The target was a DUF2285 domain-containing protein from Paracoccus.

Target sequence: MQRLPLIENREPAMAREFQDQPPAGDEPTSYDKEQLTLYLRLLDADRDGAGWQEAFEIIFGIDPSEHPERAEKVFTSHLDRAKWLASSGYLELLIAGRG

Starting nanobody, numbered sequentially along its chain: QVQLQESGGGLVAAGGSLRLSCAASGNTSGILVMGWYRQAPGKERELVASITSIGITVYADSVKGRFTISRDNAKNTVYLAMASLKPEDTAVYYCAAADDVPTEEGLSTEESYDYWGQGTQVTVSS

Predicted starting complex, target first:
Amino acid sequence: MQRLPLIENREPAMAREFQDQPPAGDEPTSYDKEQLTLYLRLLDADRDGAGWQEAFEIIFGIDPSEHPERAEKVFTSHLDRAKWLASSGYLELLIAGRG
Amino acid sequence: QVQLQESGGGLVAAGGSLRLSCAASGNTSGILVMGWYRQAPGKERELVASITSIGITVYADSVKGRFTISRDNAKNTVYLAMASLKPEDTAVYYCAAADDVPTEEGLSTEESYDYWGQGTQVTVSS
Repeated sequence: MQRLPLIENREPAMAREFQDQPPAGDEPTSYDKEQLTLYLRLLDADRDGAGWQEAFEIIFGIDPSEHPERAEKVFTSHLDRAKWLASSGYLELLIAGRG
Repeated sequence: QVQLQESGGGLVAAGGSLRLSCAASGNTSGILVMGWYRQAPGKERELVASITSIGITVYADSVKGRFTISRDNAKNTVYLAMASLKPEDTAVYYCAAADDVPTEEGLSTEESYDYWGQGTQVTVSS
């Protein structure tokens, strides 16, 4: 997976370094564990009906206007992953620390 | 900075019910998780329940089916409805909050929480 070249980690305590899209698969990954805060923020924004550009800038810390098509793909792939983790029951397990 | 204030503690007979509340104030816009820990005399502080801003809940095995955590995001307030109370539920109950989810342990350790209340006593008489 190539890193998105316009994206740097601008929120040292909140945002982890991220890929253009999460690794795919039927099980949680180490990437997913590192991005729990980001996934929860995306789900909050989706619940609240926020526009993707505003949510992207707040959550990823990057102005989406420089590369809007790439930024939208980053946003939607991560939101889709978060929704899958939530609906599968894996998000609850990851948040609990796999007990 | 965030301040947490618990309320609703007290003395209750075994089999009874109580509802705890915890209100967050200050810079609350970033709070992602709120929850409850408890500490009985002579024991380590332990997780009771936590809830994320999207409603994902975590419960200790000892309270599942008896306690229900809920959250009012608009008020930045978390509630713990406690039913079928037992003497072993006697403890000081602490509200806790965090603005991230740690990568290794999730929300299962007290080190995951950045903000803590002063605690409210719950005493369940036999």

All structures and outcomes were computed rather than measured by experiment.

## Mutant 1: T57G, L107F

The binder's Thr57 had grazed target Glu92, while its Leu107 had packed against target Ile95 and shared a backbone hydrogen bond with it. When T57G and L107F were introduced, the predicted complex was weaker, and the starting nanobody remained the working design. These contacts persisted and binder Asp100 gained a hydrogen bond to target Thr37, so the contacts did not explain the loss.

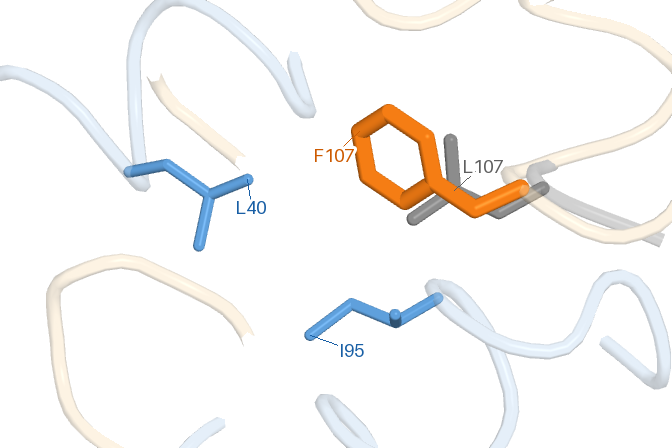
L107F near target Leu40 and Ile95, with the old side chain gray, the new one orange and target residues blue. Here and below, any dashes link polar atoms that lie close in one sampled model; the text follows the consensus of the predictions, so the two can differ.

## Mutant 2: D100G, S108P

In CDR3, Asp100 had rested on target Thr37, and Ser108 had brushed target Ala96. Grafting D100G and S108P onto the working design loosened its modelled grip. Both new residues made only glancing contacts, and binder Leu107 lost its hold on target Ile95. Flexible glycine, rigid proline or both may have reshaped the loop.

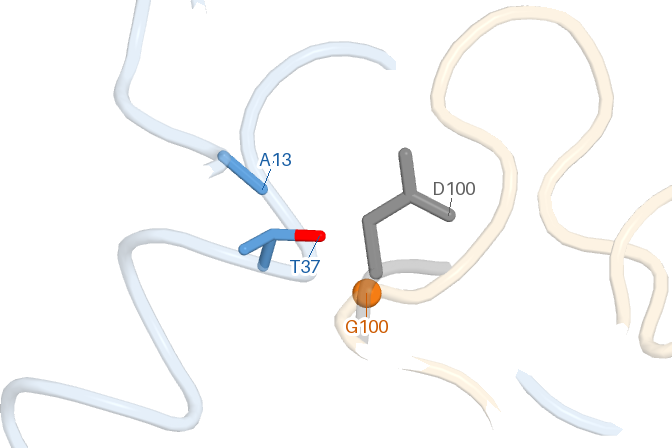
D100G near target Ala13 and Thr37.

## Mutant 3: L32H, V101H

Leu32 in CDR1 had packed against target Thr37, Leu40 and Arg41; Val101 in CDR3 had touched target Leu36 and hydrogen-bonded through its backbone to Thr37. L32H with V101H was expected to weaken the complex greatly. No reliable pose emerged, perhaps because polar rings suited this partly aliphatic helical surface poorly.

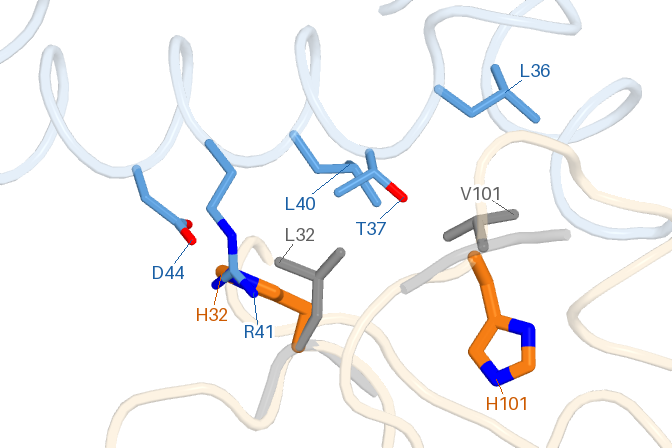
L32H and V101H laid onto the earlier pose, near target Leu36, Thr37 and Leu40.

## Mutant 4: L32Y, S53D

Binder Leu32 had lain against the target helix, while Ser53 in CDR2 had hydrogen-bonded to target Asp44 and, through its backbone, Arg47. With L32Y and S53D in place, predicted binding was far worse. The binder could not be placed confidently. Tyrosine may have crowded the helix, and aspartate may have repelled Asp44.

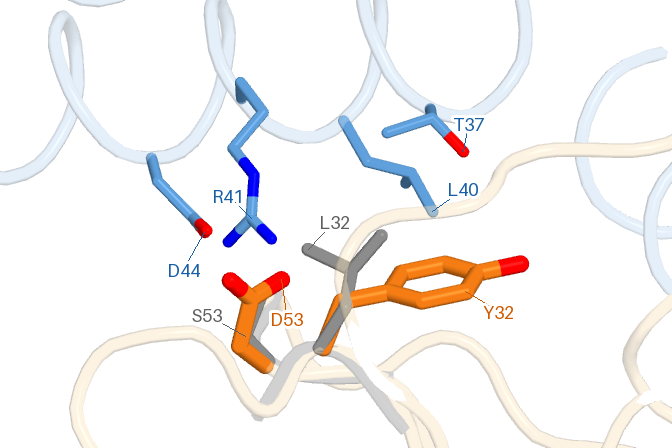
L32Y and S53D laid onto the earlier pose, near target Leu40, Arg41 and Asp44.

## Mutant 5: D100E, S108Y

D100E and S108Y replaced the binder residues lying against target Thr37 and skimming Ala96. According to the prediction, this mutant bound better, and it became the working design. In a shifted pose, Glu100 formed a salt bridge with target Arg16, plausibly through its longer reach, while Tyr108 only grazed Ala96. Binder Ile54 exchanged target Asp44 for Leu91, and binder Leu107 lost its backbone hydrogen bond. Neither change could be credited alone.

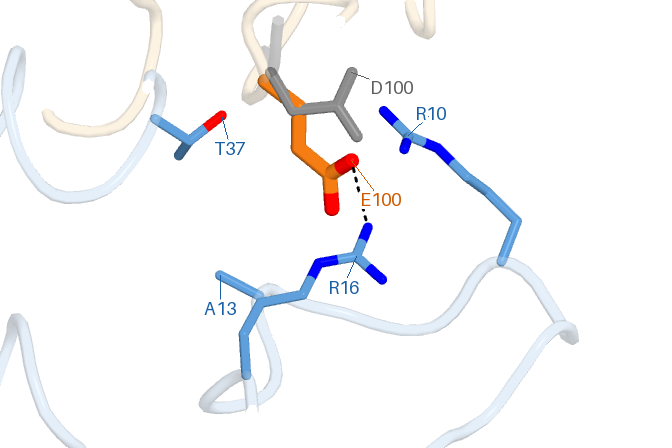
D100E near target Arg16 and Thr37.

## Mutant 6: I56L, D114Y

Ile56 in CDR2 had packed against target Leu91, Glu92 and Ile95; Asp114 in CDR3 had made no lasting contact. I56L with D114Y gave a loss in computed affinity. The pose moved, with Tyr114 reaching target Ile7 and Arg10, but Leu56 missed Ile95 and binder Ile54 left Leu91. Poorer hydrophobic packing in CDR2 may have outweighed the new contacts.

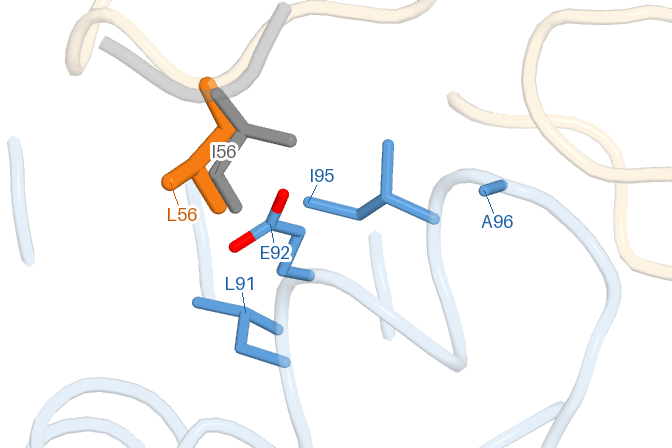
I56L near target Leu91, Glu92 and Ile95.

## Mutant 7: I54R, E100T

Binder Ile54 had nestled among target Leu40, Leu43 and Leu91, and binder Glu100 had paired with target Arg16. When I54R and E100T were introduced, the modelled complex was far weaker. No dependable pose was found. Burying a charge among leucines was probably costly, although threonine also could not keep the salt bridge.

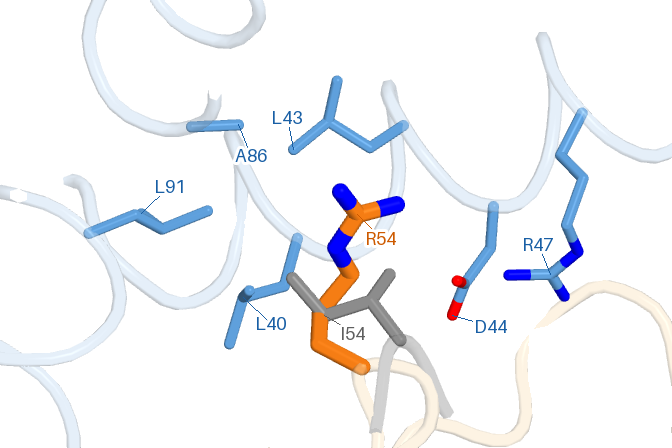
I54R near target Leu40, Leu43 and Leu91.

## Mutant 8: V58F, T103W

Val58 in CDR2 had touched target Ala96; Thr103 in CDR3 had contacted target Glu34 and made a backbone hydrogen bond to Arg98. Adding V58F and T103W loosened the working design's predicted grip. Phe58 spread across target Glu92, Ile95 and Ala96, and Trp103 met target Lys33. The larger rings may have displaced their neighbours, since binder Ile54 and Ile56 both lost packing.

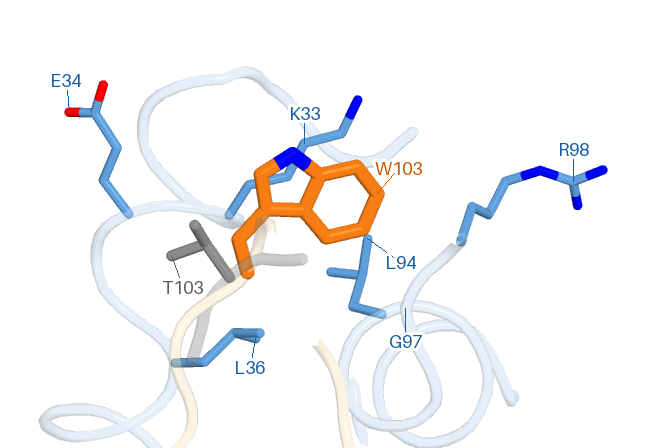
T103W near target Lys33, Glu34 and Arg98.

## Mutant 9: S29F, E100D

Ser29 in CDR1 had lacked a stable partner, whereas binder Glu100 had reached target Arg16. S29F with E100D was expected to weaken the complex substantially. Phe29 met target Ile58, and the shorter Asp100 settled on target Thr37 without the salt bridge. Either change could have been responsible.

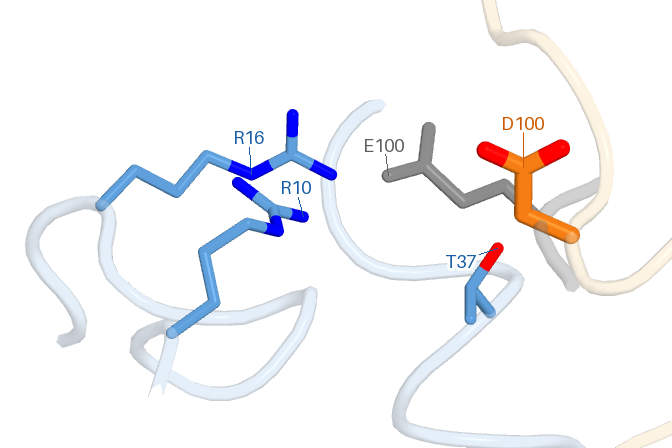
E100D near target Arg16 and Thr37.

## Mutant 10: L32Y, S53T

Binder Leu32 had covered target Thr37, Leu40 and Arg41, and binder Ser53 had bonded to target Asp44 and Arg47. With L32Y and S53T in place, computed binding was much worse. The pose was uncertain. Because threonine retained a hydroxyl, excess bulk at either position was a plausible cause.

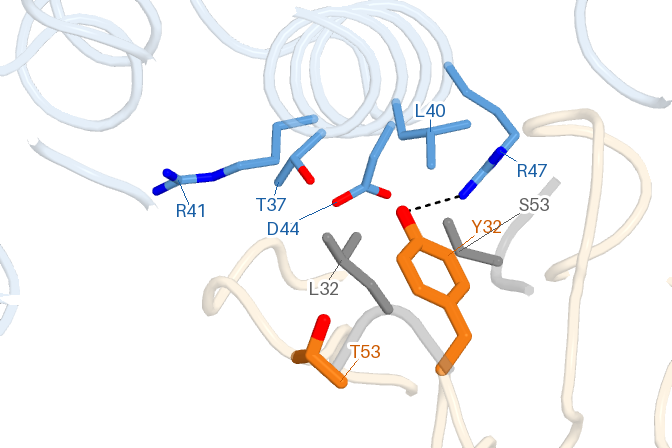
L32Y and S53T near target Leu40, Asp44 and Arg47.

## Mutant 11: V101Y, T103G

In the working design, Val101 had packed against target Leu36, Leu40 and Ile95, and Thr103 had engaged target Glu34 and Arg98. The mutant carrying V101Y and T103G was predicted to bind worse. Tyr101 kept valine's contacts and added a hydrogen bond to the Ile95 backbone, but Gly103 disengaged. The pose shifted, breaking the bond from binder Gly30 to target Arg41. A bulkier residue or a slacker loop may have unseated the binder.

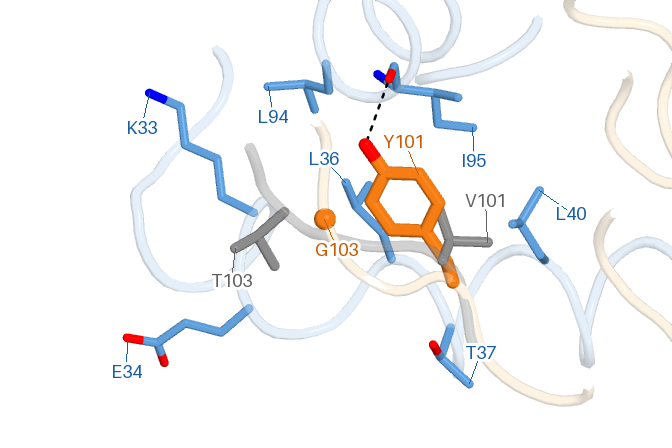
V101Y and T103G near target Glu34, Leu36 and Ile95.

## Mutant 12: S53Q, S112E

Binder Ser53 had hydrogen-bonded to target Asp44 and Arg47, while Ser112 in CDR3 had no regular partner. S53Q with S112E gave a large loss in predicted affinity. Gln53 merely leaned on Asp44, and Glu112 remained unengaged, making the missing hydrogen bonds the likelier explanation.

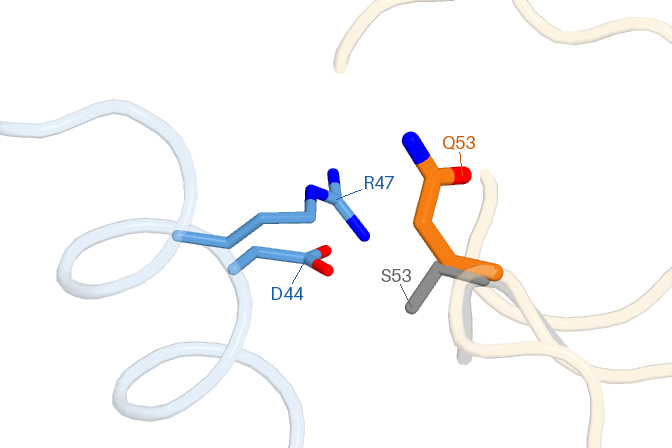
S53Q near target Asp44 and Arg47.

## Mutant 13: S53T, V101N

Binder Ser53 had held target Asp44 and Arg47, and binder Val101 had sat among target Leu36, Leu40 and Ile95. When S53T and V101N were introduced, the computed complex was far weaker. No trustworthy pose resulted. Threonine's extra methyl may have crowded the polar site, or asparagine's amide may have mismatched the hydrophobic one.

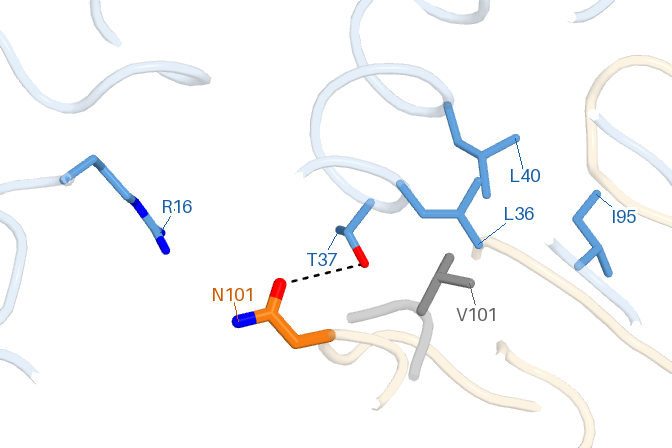
V101N near target Leu36, Leu40 and Ile95.

## Mutant 14: V101W, E104Y

In CDR3, Val101 had occupied that hydrophobic site, and Glu104 had skimmed target Arg98. Grafting V101W and E104Y onto the working design greatly loosened its modelled grip. The binder's placement was unresolved. Tryptophan was possibly too large for the site, although its effect was not isolated.

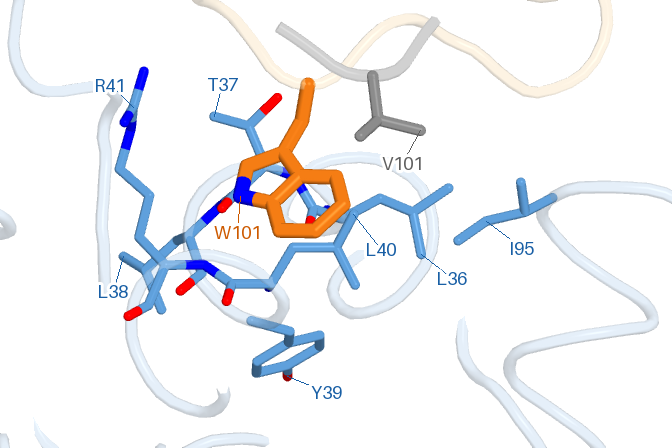
V101W laid onto the earlier pose, near target Leu36, Leu40 and Ile95.

## Mutant 15: E100I, D114N

Binder Glu100 had bridged to target Arg16, and binder Asp114 had made no persistent contact. E100I with D114N was expected to leave the complex about as strong, and the pair was not adopted. Ile100 only brushed target Thr37, Asn114 stayed unengaged, and binder Gly30 lost its bond to target Arg41. The salt bridge therefore appeared dispensable.

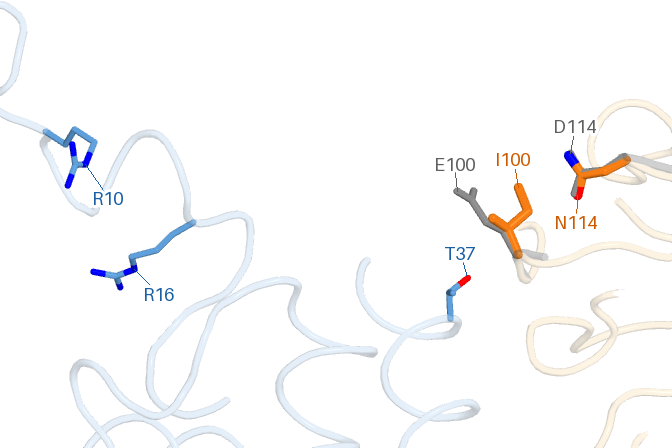
E100I and D114N with target Arg10, Arg16 and Thr37.

## Mutant 16: L32F, P102D

Binder Leu32 had fitted against target Thr37, Leu40 and Arg41, and Pro102 in CDR3 had grazed target Leu36. With L32F and P102D in place, predicted binding was far worse. As with histidine and tyrosine at position 32, no reliable pose emerged, suggesting that rings fitted poorly there.

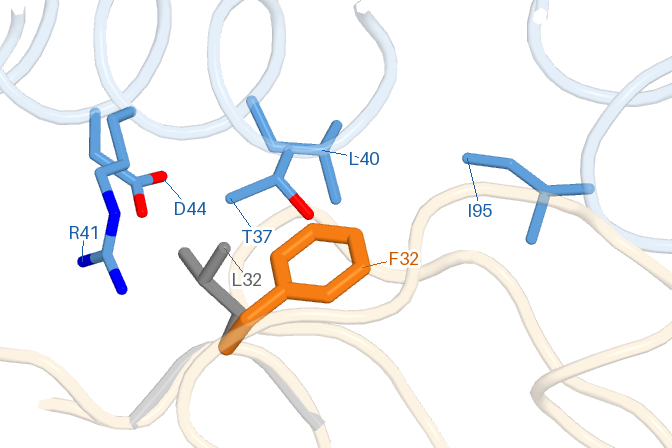
L32F laid onto the earlier pose, near target Thr37, Leu40 and Arg41.

## Mutant 17: Y59W, P102D

Tyr59 in CDR2 had lacked stable target contacts, and binder Pro102 had lightly touched target Leu36. According to the prediction, the mutant carrying Y59W and P102D bound better, and it became the working design. Neither new residue engaged the target consistently, and binder Thr52 left target Leu40, so the contacts did not account for the gain. Tolerance of Asp102 here pointed to L32F as the likelier liability in the preceding mutant.

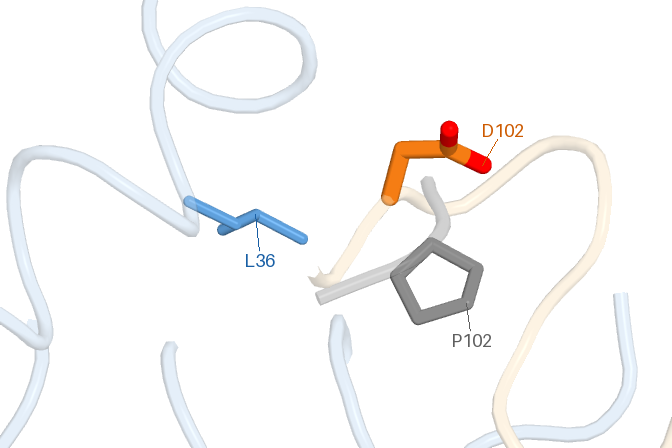
P102D near target Leu36.

## Mutant 18: I54N, Y108R

In the updated working design, Ile54 had packed against target Leu40 and Leu43, while Tyr108 had hydrogen-bonded to the target's Ala96 backbone and rested on its Arg98. I54N with Y108R gave a large loss in computed affinity. Asn54 retained only Leu40, and Arg108 disengaged. Asparagine probably suited the leucines poorly, and Arg98 may have repelled the new arginine.

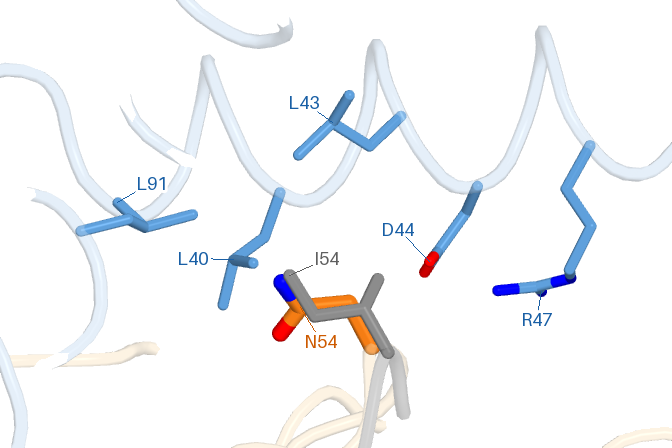
I54N near target Leu40 and Leu43.

## Final design and interface preferences

Mutant 17 was the best design overall. It carried Y59W, D100E, P102D and S108Y, and was predicted to bind far better than the starting nanobody, with a confidently modelled interface.

Final sequence: QVQLQESGGGLVAAGGSLRLSCAASGNTSGILVMGWYRQAPGKERELVASITSIGITVWADSVKGRFTISRDNAKNTVYLAMASLKPEDTAVYYCAAADEVDTEEGLYTEESYDYWGQGTQVTVSS

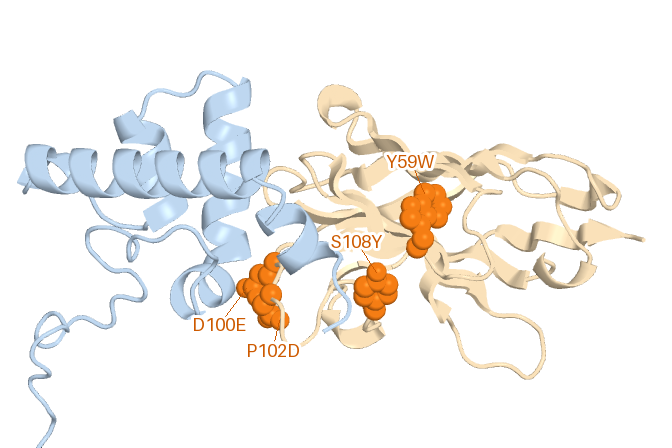
The final complex, with the target pale blue, the binder pale orange and side chains differing from the start as orange spheres.

The predictions favored aliphatic binder side chains against the target's helices: Leu32 on Thr37, Leu40 and Arg41; Ile54 on Leu40 and Leu43; Ile56 on Leu91, Glu92 and Ile95; and Val101 on Leu36, Leu40 and Ile95. Binder Val58, Thr103 and Leu107 extended this packing, and Tyr108 engaged target Ala96 and Arg98. They also favored a small serine at binder position 53, bonded to target Asp44 and Arg47, alongside backbone hydrogen bonds from binder Gly30 and Asp99 to target Arg41 and from Val101 to target Thr37. Binder position 100 did not appear to need a charge.

Because changes came in pairs, individual liabilities remained inferences. Within that limit, the predictions favored avoiding rings at binder position 32, anything larger than serine at 53, polar or charged residues at 54, polar or bulky ones at 101, and new glycine or proline at the CDR3 positions tested.